The target is an XRE-family HTH-domain DNA-binding transcriptional regulator from Anaerocolumna.

Target sequence: MENRVKHLRKVLNLSQKDFGDVLGLRPNTISSIETGKNTLTEQNIKMICGAFQINENWLRNGTGEMYRKPPEIDELTRVVNEIVKSEDVFAKRFLIAYWNLSKENRTVISDFIDKLANNK

Starting nanobody, numbered sequentially: EVQLVESGGGLVQAGGSLRLSCAASGSILSVYLQRWYRQAPGKQRELVASINSFGNTKYVDSVKGRFTISRDNAENTLYLQMNSLKPEDTAVYYCWDWTPYPEAEKYWGQGTQVTVSS

The predicted pose of the binder on its target:
């Protein structure tokens, strides 16, 4: 378990201080957890999983996927991957152009799209 | 790519106040860990303040009680309220954002100059 905590921190590209700051824990506490000097409490396990959206079974047992994927994020990831792999030049150009817009201009476009969807 | 853009810097007399703002160009600021750093001439960049998703804040001792870090998730903006400014607060102030998605990344702003005259 403690080597998976260290692995998670490394994947997240965080120092022990940064990782502790995300959790509201001191760097010494993170070091003690990673070296096995402190027993991981149930509170700490739930805190790590909640703060980083980690599957508890992965942290405890190393089974399954590391990250929880909220349904909305899973659908976004699926759609983006499909567009990237497709031959749909317009969809790719639209994503690039849309994301390069200012926040104000993105809102103008999103309001227009919402209007089209609602007008049948 | 993603760029953080600071604003609100400027020249102010000692004892005055400024509020710095930071927004992401082309993306949304995360809620996981955000910070302000500063770099005075001839000095190393130092942490000023941080805030996490629980609202836990930390400050360097020299600014405690005078500076407040906050964020407005609806406006996608990180703030640093700086009160009772001193000449030693003169520095370029940088915002900093860490996000785990799609891959773990750290983002720096370009900096905004704060100059406190005596």
């Amino acid at each position: 378990m403690e080597n998976r905590v260290k692995h998670l921190r490394k994947v997240l590209n965080l120092s022990q201080k940064d990782f502790g700051d995300v959790l509201g824990l001191r760097p010494n506490t993170i070091s003690s957890i990673e070296t096995g000097k402190n027993t991981l409490t149930e509170q700490n396990i739930k805190m790590i999983c909640g703060a980083f959206q980690i599957n508890e079974n992965w942290l405890r047992n190393g089974t399954g996927e590391m990250y929880r994927k909220p349904p909305e994020i899973d659908e976004l990831t699926r759609v983006v991957n499909e567009i990237v792999k497709s031959e749909d030049v317009f969809a790719k150009r639209f994503l690039i152009a849309y994301w390069n817009l200012s926040k104000e201009n993105r809102t103008v476009i999103s309001d227009f799209i919402d209007k089209l969807a609602n007008n049948k | 790519e993603v760029q953080l853009v600071e604003s609100g810097g400027g020249l102010v007399q000692a004892g005055g106040s400024l509020r710095l703002s930071c927004a992401a160009s082309g993306s949304i600021l995360s809620v996981y860990l955000q910070r302000w750093y500063r770099q005075a001439p001839g000095k190393q960049r130092e942490l000023v303040a941080s805030i996490n998703s629980f609202g836990n804040t930390k400050y360097v001792d020299s600014v405690k009680g005078r500076f407040t870090i906050s964020r407005d998730n609806a406006e996608n903006t990180l703030y640093l309220q700086m009160n009772s400014l001193k000449p030693e607060d003169t520095a370029v102030y940088y915002c900093w954002d860490w996000t785990p998605y799609p891959e773990a990344e750290k983002y720096w702003g370009q900096g905004t100059q704060v100059t406190v005259s005596s």

All structures and outcomes here are a structural model's predictions, plausible but untested by experiment.

## Step 1

Does Gly26Thr/Arg35Ser/Tyr101Asp/Ala104Val improve binding over the starting design?

Prediction: No, it is a large regression, and the start remains the baseline. The variant has no reliable placement on the target. Serine cannot keep binder Arg35's salt bridges to target Asp18 and Asp21, a plausible but unisolated cause.

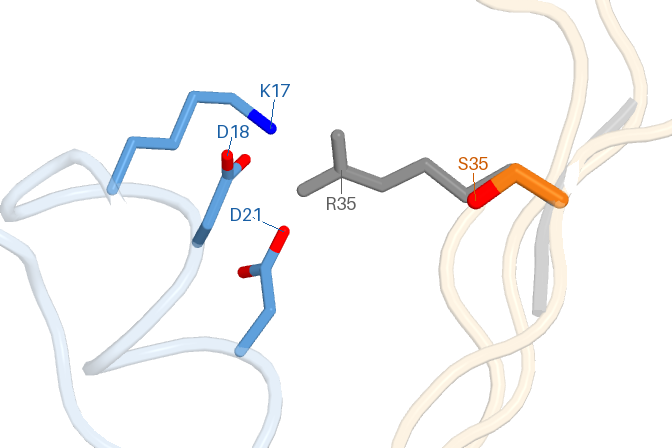
Arg35Ser overlaid on the earlier pose, with the old side chain gray, the new orange, and target Lys17, Asp18 and Asp21 blue. The close-ups each come from a single predicted structure, whose polar contacts are dashed; the description keeps to bonds found in a majority of the models.

## Step 2

Would you expect Gly26Ala/Leu33Ala/Tyr101Val/Lys106Arg to loosen the binder's hold?

Prediction: Yes, greatly, and the baseline stays. No convincing complex forms. Binder Leu33 in CDR1 lies against target Asp18, Asp21 and Val22; alanine may leave a gap there, though the other substitutions could contribute.

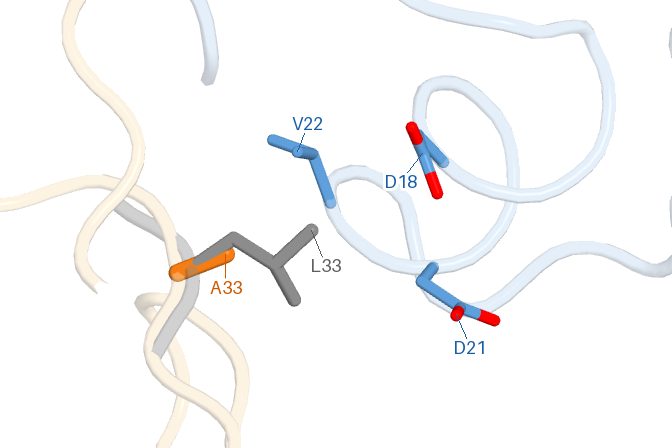
Leu33Ala on the earlier pose, beside target Asp18, Asp21 and Val22.

## Step 3

What's the binding verdict on Tyr32Ile/Trp98Met/Tyr101Ser/Glu105Lys?

Prediction: Favorable, with stronger binding, so all four enter the baseline. In a shifted pose, binder Ile32 nestles against target Val22 and Phe52, whereas tyrosine only grazes the surface. In CDR3, Ser101 replaces another glancing tyrosine, hydrogen-bonding to target Phe52's backbone and meeting Tyr67. Binder Met98 keeps only target Leu14 among tryptophan's partners, and binder Lys105 makes no lasting contact. A closer fit around the target's Phe52 may outweigh the losses.

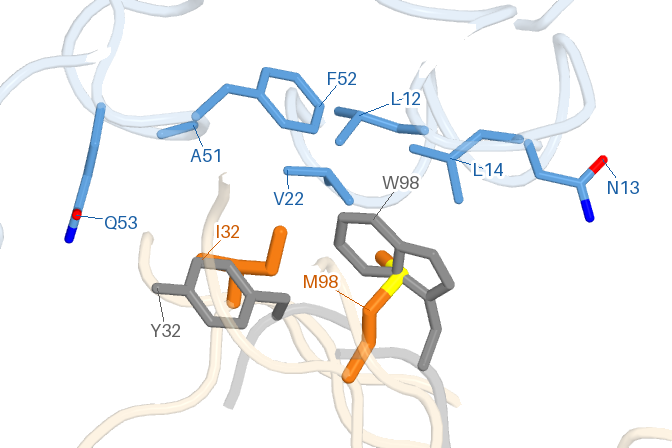
Trp98Met and Tyr32Ile with target Leu12, Leu14, Val22 and Phe52.

## Step 4

Is Ile32Leu/Leu33Asn/Ser50Asp/Pro102Gln an improvement over the baseline?

Prediction: No, it is a major setback, with no dependable pose. Polar Asn33 may suit target Val22 less than leucine does, and binder Asp50 could repel target Asp21.

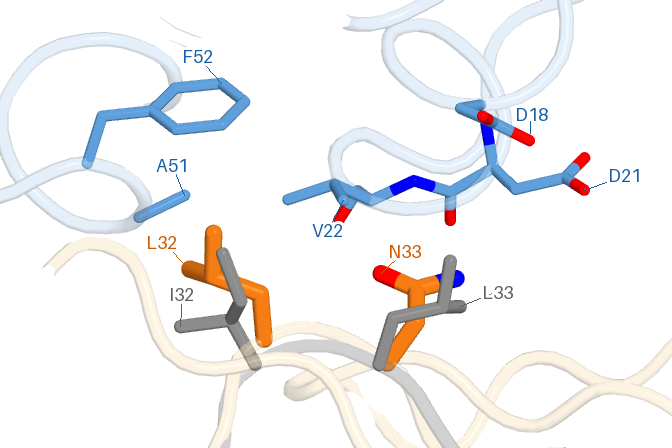
Ile32Leu and Leu33Asn on the earlier pose, near target Asp21, Val22 and Phe52.

## Step 5

Should Pro100Ser bind worse than the baseline?

Prediction: No, about the same, and proline stays. This CDR3 proline rests on target Gln53, while serine only brushes Ala51 and Gln53, suggesting that the ring's packing adds little.

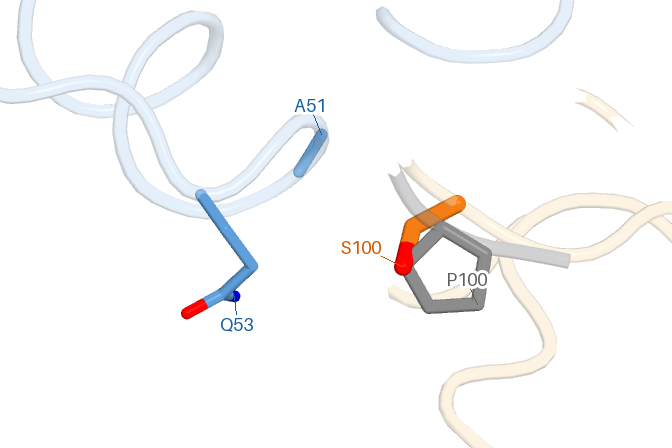
Pro100Ser beside target Ala51 and Gln53.

## Step 6

Does Ile32Tyr/Leu33Asn/Asn52Leu/Ser101Trp represent an improvement in binding?

Prediction: No, it regresses severely, leaving its placement uncertain. Binder Asn52 in CDR2 hydrogen-bonds to the backbone of target Asp21 and Val22, which leucine's side chain cannot do. The bulky rings at binder positions 32 and 101 may also fit poorly.

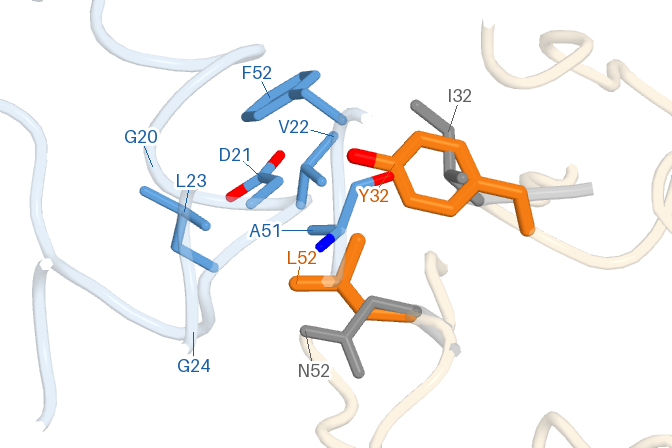
Ile32Tyr and Asn52Leu on the earlier pose, with target Asp21, Val22 and Phe52.

## Step 7

Would you expect Asn56Ser/Met98Trp/Ser101Tyr/Glu103Pro to loosen the hold?

Prediction: Yes, it loosens, and the baseline stands. Binder Trp98 regains target Leu12 and Phe52, but the pose moves, Tyr101 loses serine's backbone bond, and binder Ile32 and Phe54 leave target Phe52 and Met47, respectively. Tryptophan's broader reach apparently cannot compensate.

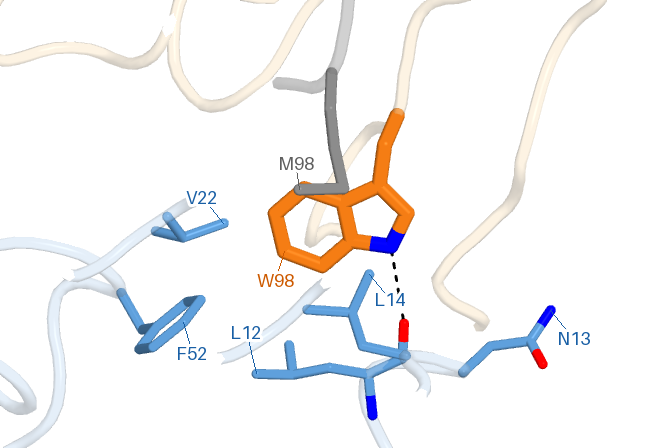
Met98Trp with target Leu12, Leu14 and Phe52.

## Step 8

What's the binding verdict on Val31Ile/Thr99Arg/Pro100Ser/Glu103Gly?

Prediction: Favorable, with stronger binding, and all four carry forward. Binder Ser100 now hydrogen-bonds to target Gln53 and the backbone of Ala51. Gly103, replacing an unengaged glutamate, bonds backbone to backbone with target Phe52, while binder Ser101 gives up its own bond there. Binder Ile31 and Arg99 have no steady partners. Since Pro100Ser alone is neutral, serine may need its changed neighbors, perhaps the flexible glycine, to position it.

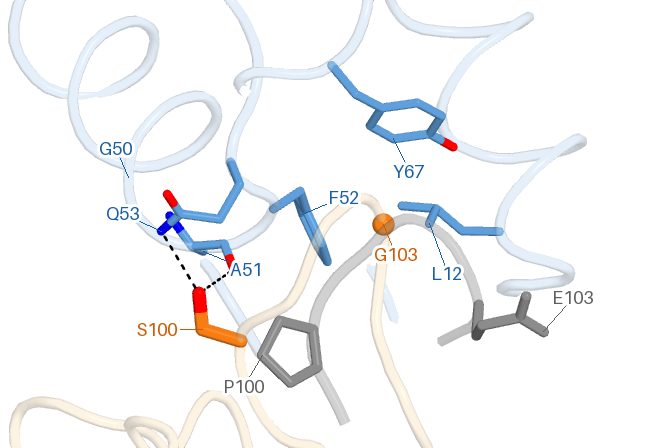
Pro100Ser and Glu103Gly with target Ala51, Phe52 and Gln53.

## Step 9

Is Ile32Val/Asn52Asp/Ser100Gly/Ser101Tyr an improvement over the baseline?

Prediction: No, it falls far behind and finds no trustworthy pose. Glycine removes binder Ser100's hydroxyl, and binder Asp52 replaces a hydrogen-bond donor with negative charge near target Asp21. Either could hurt.

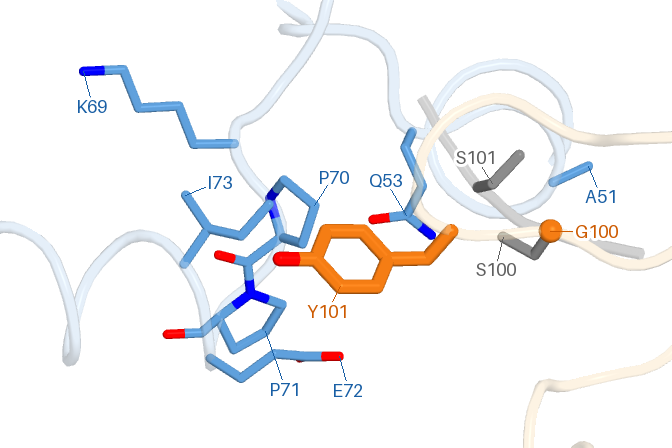
Ser101Tyr and Ser100Gly on the earlier pose, with target Ala51, Gln53 and Pro70.

## Step 10

Should Gly103Ile bind worse than the baseline?

Prediction: Yes, worse, so glycine stays. The backbone bond to target Phe52 disappears, the binder shifts, and isoleucine merely skims target Leu12. A branched side chain probably hinders the loop shape that glycine allows.

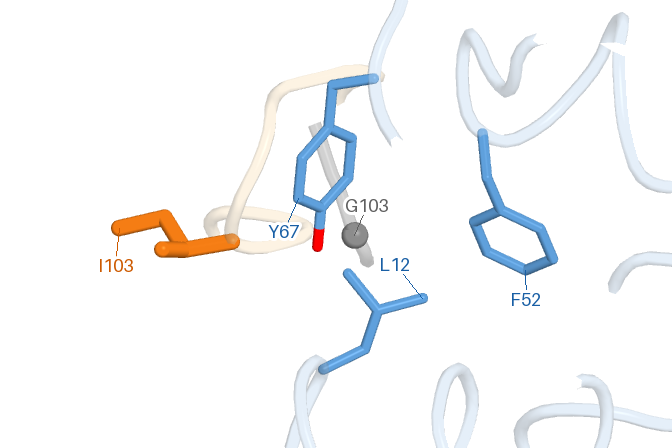
Gly103Ile with target Leu12, Phe52 and Tyr67.

## Step 11

Does Ile32Phe/Leu33Gly/Ser101Ala/Gly103Leu improve binding?

Prediction: No, it is a steep regression without a credible bound arrangement. Binder Ile32 and Leu33 both cover target Val22, and enlarging one while stripping the other may spoil that fit. Losing binder Gly103 could add to the damage.

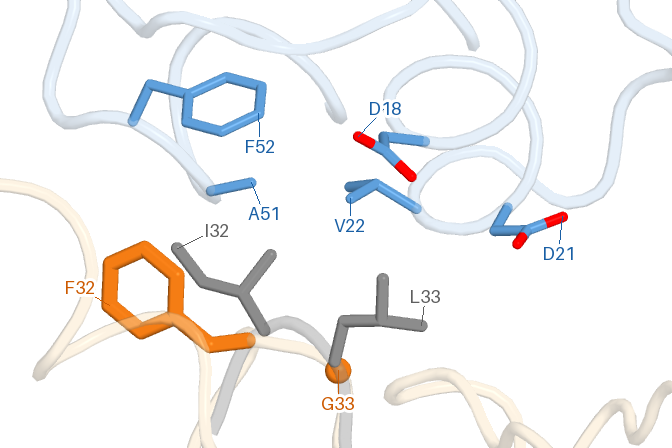
Ile32Phe and Leu33Gly on the earlier pose, near target Asp21, Val22 and Phe52.

## Step 12

Would you expect Leu33Tyr to loosen the hold?

Prediction: Yes, sharply, so leucine stays. Tyrosine still meets target Asp21 and Val22, but the pose changes and binder Arg35 loses its salt bridge to Asp21. The ring seems too large to fit without displacing its neighbors.

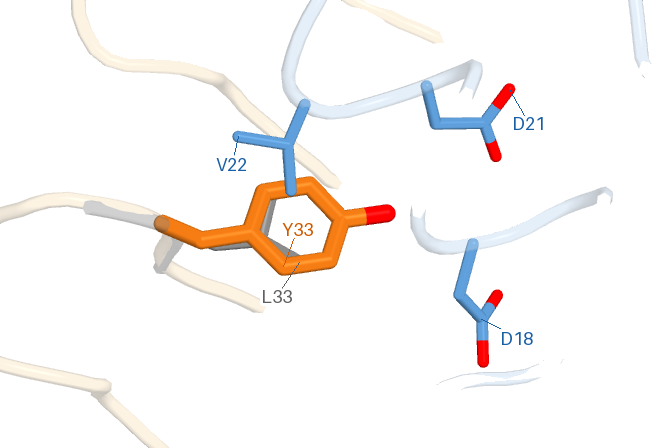
Leu33Tyr in the new pose, with target Asp18, Asp21 and Val22.

## Step 13

What's the binding verdict on Lys58Glu?

Prediction: Favorable, with stronger binding, and Glu58 joins the baseline. This CDR2 lysine forms a salt bridge with target Asp21 and a hydrogen bond to Leu25's backbone, whereas glutamate hardly reaches Asp21. The contacts do not explain the gain.

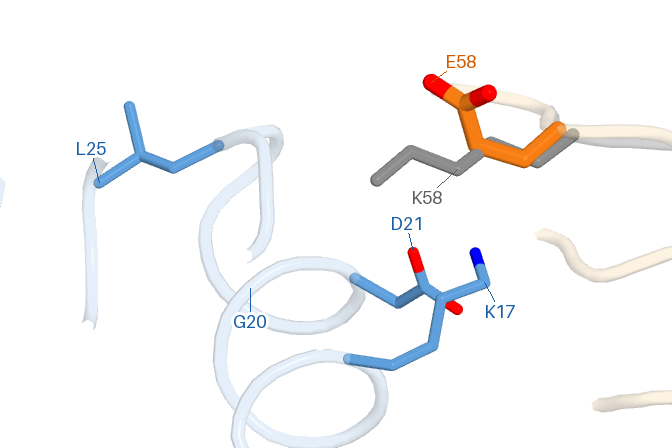
Lys58Glu with target Lys17, Asp21 and Leu25.

## Step 14

Is Glu58Lys/Ser101Tyr/Gly103Glu/Ala104Gly an improvement over the baseline?

Prediction: No, it is far worse. In an altered pose, Lys58 recovers its salt bridge, Tyr101 reaches target Pro70 and Ile73, and Glu103 bonds to target Tyr67. However, the bonds to the target's Ala51 and Phe52 backbone vanish, as does binder Ala104's packing against Phe52. These may matter more than the new contacts.

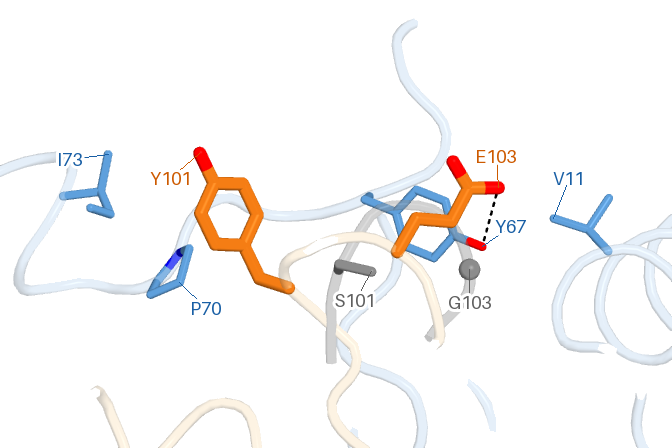
Gly103Glu and Ser101Tyr in the new pose, with target Val11, Tyr67, Pro70 and Ile73.

## Step 15

Should Asn56Ser bind worse than the baseline?

Prediction: Yes, worse, so asparagine stays. Locally, CDR2 loses only a faint touch on target Gly24. Farther away, binder Gly103 and Lys106 lose bonds to the backbone of target Phe52 and Asn13, suggesting an indirect effect.

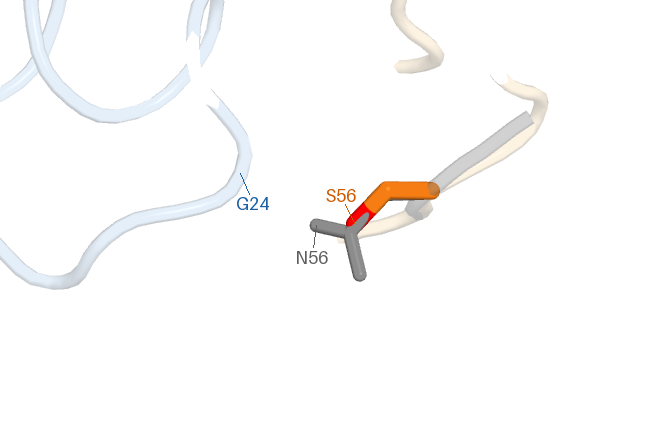
Asn56Ser in the new pose, beside target Gly24.

## Step 16

Does Ile32Tyr/Met98Trp/Ser100Pro/Gly103Glu represent an improvement in binding?

Prediction: No, restoring these starting residues is a large regression. Trp98 again makes broad contact, but Tyr32 only grazes the target and binder positions 100 and 103 disengage. The shifted pose also brings binder Glu58 near target Asp21, a possible repulsion despite a new salt bridge to target Lys17.

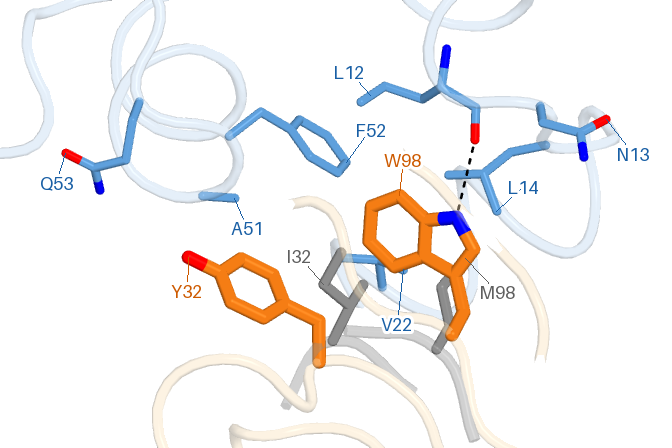
Met98Trp and Ile32Tyr in the new pose, with target Leu12, Leu14, Val22 and Phe52.

## Step 17

Would you expect Ser100Tyr to loosen the hold?

Prediction: Yes, greatly, so serine stays. Tyrosine lies against target Phe52 and Gln53 and bonds to Arg68's backbone, but serine's hydrogen bonds go. Binder Gly103 also loses its backbone bond, and Pro102 leaves target Tyr67. The added bulk probably unseats the loop.

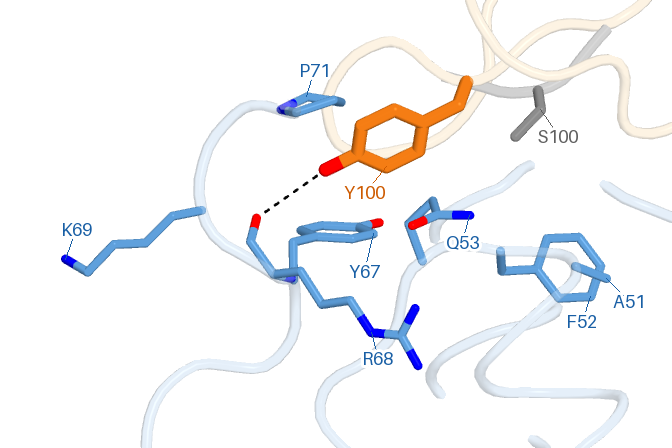
Ser100Tyr with target Ala51, Phe52, Gln53 and Arg68.

## Step 18

What's the binding verdict on Ile32Val/Asn52Tyr/Phe54Trp/Lys106Gln?

Prediction: Unfavorable, with much weaker binding and no reliable pose. Larger rings may disrupt binder Asn52's hydrogen bonds and Phe54's fit against target Leu23 and Met47. Binder Lys106's bonds to the backbone of target Leu12 and Asn13 are also at risk.

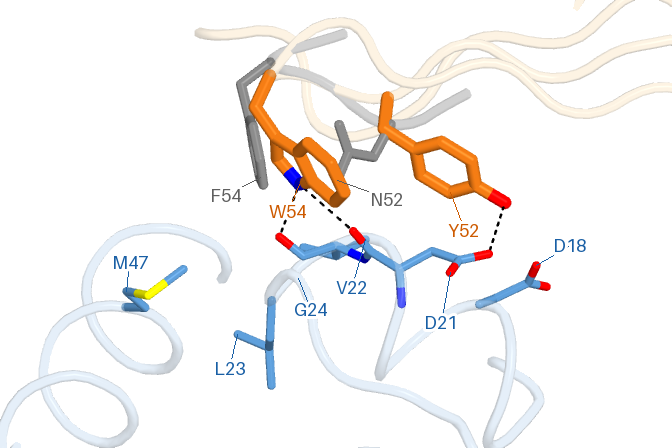
Phe54Trp and Asn52Tyr with target Asp21, Val22, Leu23 and Met47.

## Step 19

Is Ile32Tyr/Ser100Leu/Ser101Tyr/Gly103Pro an improvement over the baseline?

Prediction: No, it is far worse. The binder shifts, Tyr32 loses isoleucine's close fit, and Leu100 trades hydrogen bonds for contact with target Phe52. Pro103 loses glycine's backbone bond, plausibly because proline is rigid and lacks an amide hydrogen.

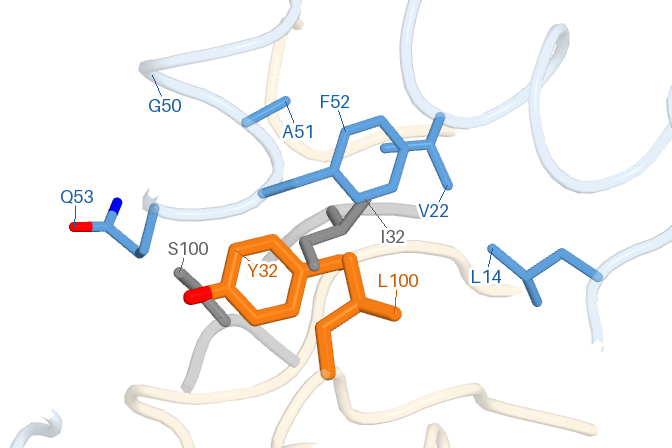
Ile32Tyr and Ser100Leu with target Val22, Ala51, Phe52 and Gln53.

## What the target wants

The best design is that of step 13, predicted to bind far better than the start. It carries Val31Ile/Tyr32Ile/Lys58Glu/Trp98Met/Thr99Arg/Pro100Ser/Tyr101Ser/Glu103Gly/Glu105Lys.

Final sequence: EVQLVESGGGLVQAGGSLRLSCAASGSILSIILQRWYRQAPGKQRELVASINSFGNTEYVDSVKGRFTISRDNAENTLYLQMNSLKPEDTAVYYCWDMRSSPGAKKYWGQGTQVTVSS

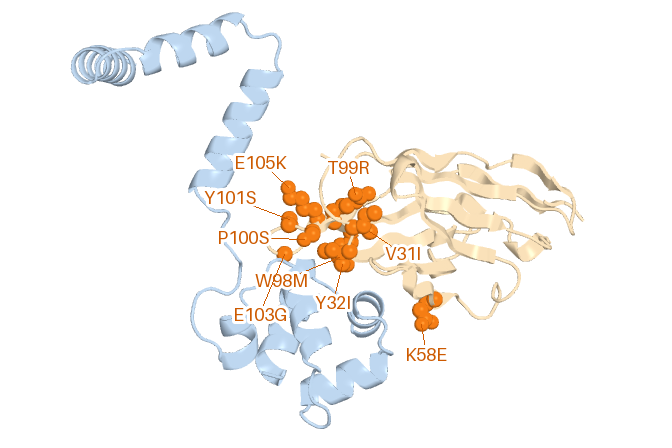
The final complex, with the target pale blue, the binder pale orange and side chains changed from the start as orange spheres.

The predictions favor medium aliphatic side chains in CDR1: Ile32 against target Val22, Ala51 and Phe52, and Leu33 against target Asp21 and Val22. Beside them, binder Arg35 pairs with target Asp18 and Asp21. In CDR2, the favored design keeps Asn52's amide for the target backbone and Phe54's ring for target Leu23 and Met47, though neither is varied alone. Binder Asn56 is preferred to serine and Glu58 to lysine, for unclear reasons.

In CDR3, the predictions favor small Ser100 and Gly103, which hydrogen-bond along the target's Ala51 to Gln53 stretch. Binder Met98, Pro102 and Ala104 add nonpolar contact with target Leu14, Tyr67 and Phe52, respectively, while binder Lys106 bonds to the backbone of target Leu12 and Asn13.

Bulky replacements at binder positions 33, 100 and 103 are disfavored even alone, and variants bringing aromatic rings to 32 or 101 alongside other substitutions consistently fare poorly. Extra contacts are not expected to pay when they cost the hydrogen bonds around target Phe52.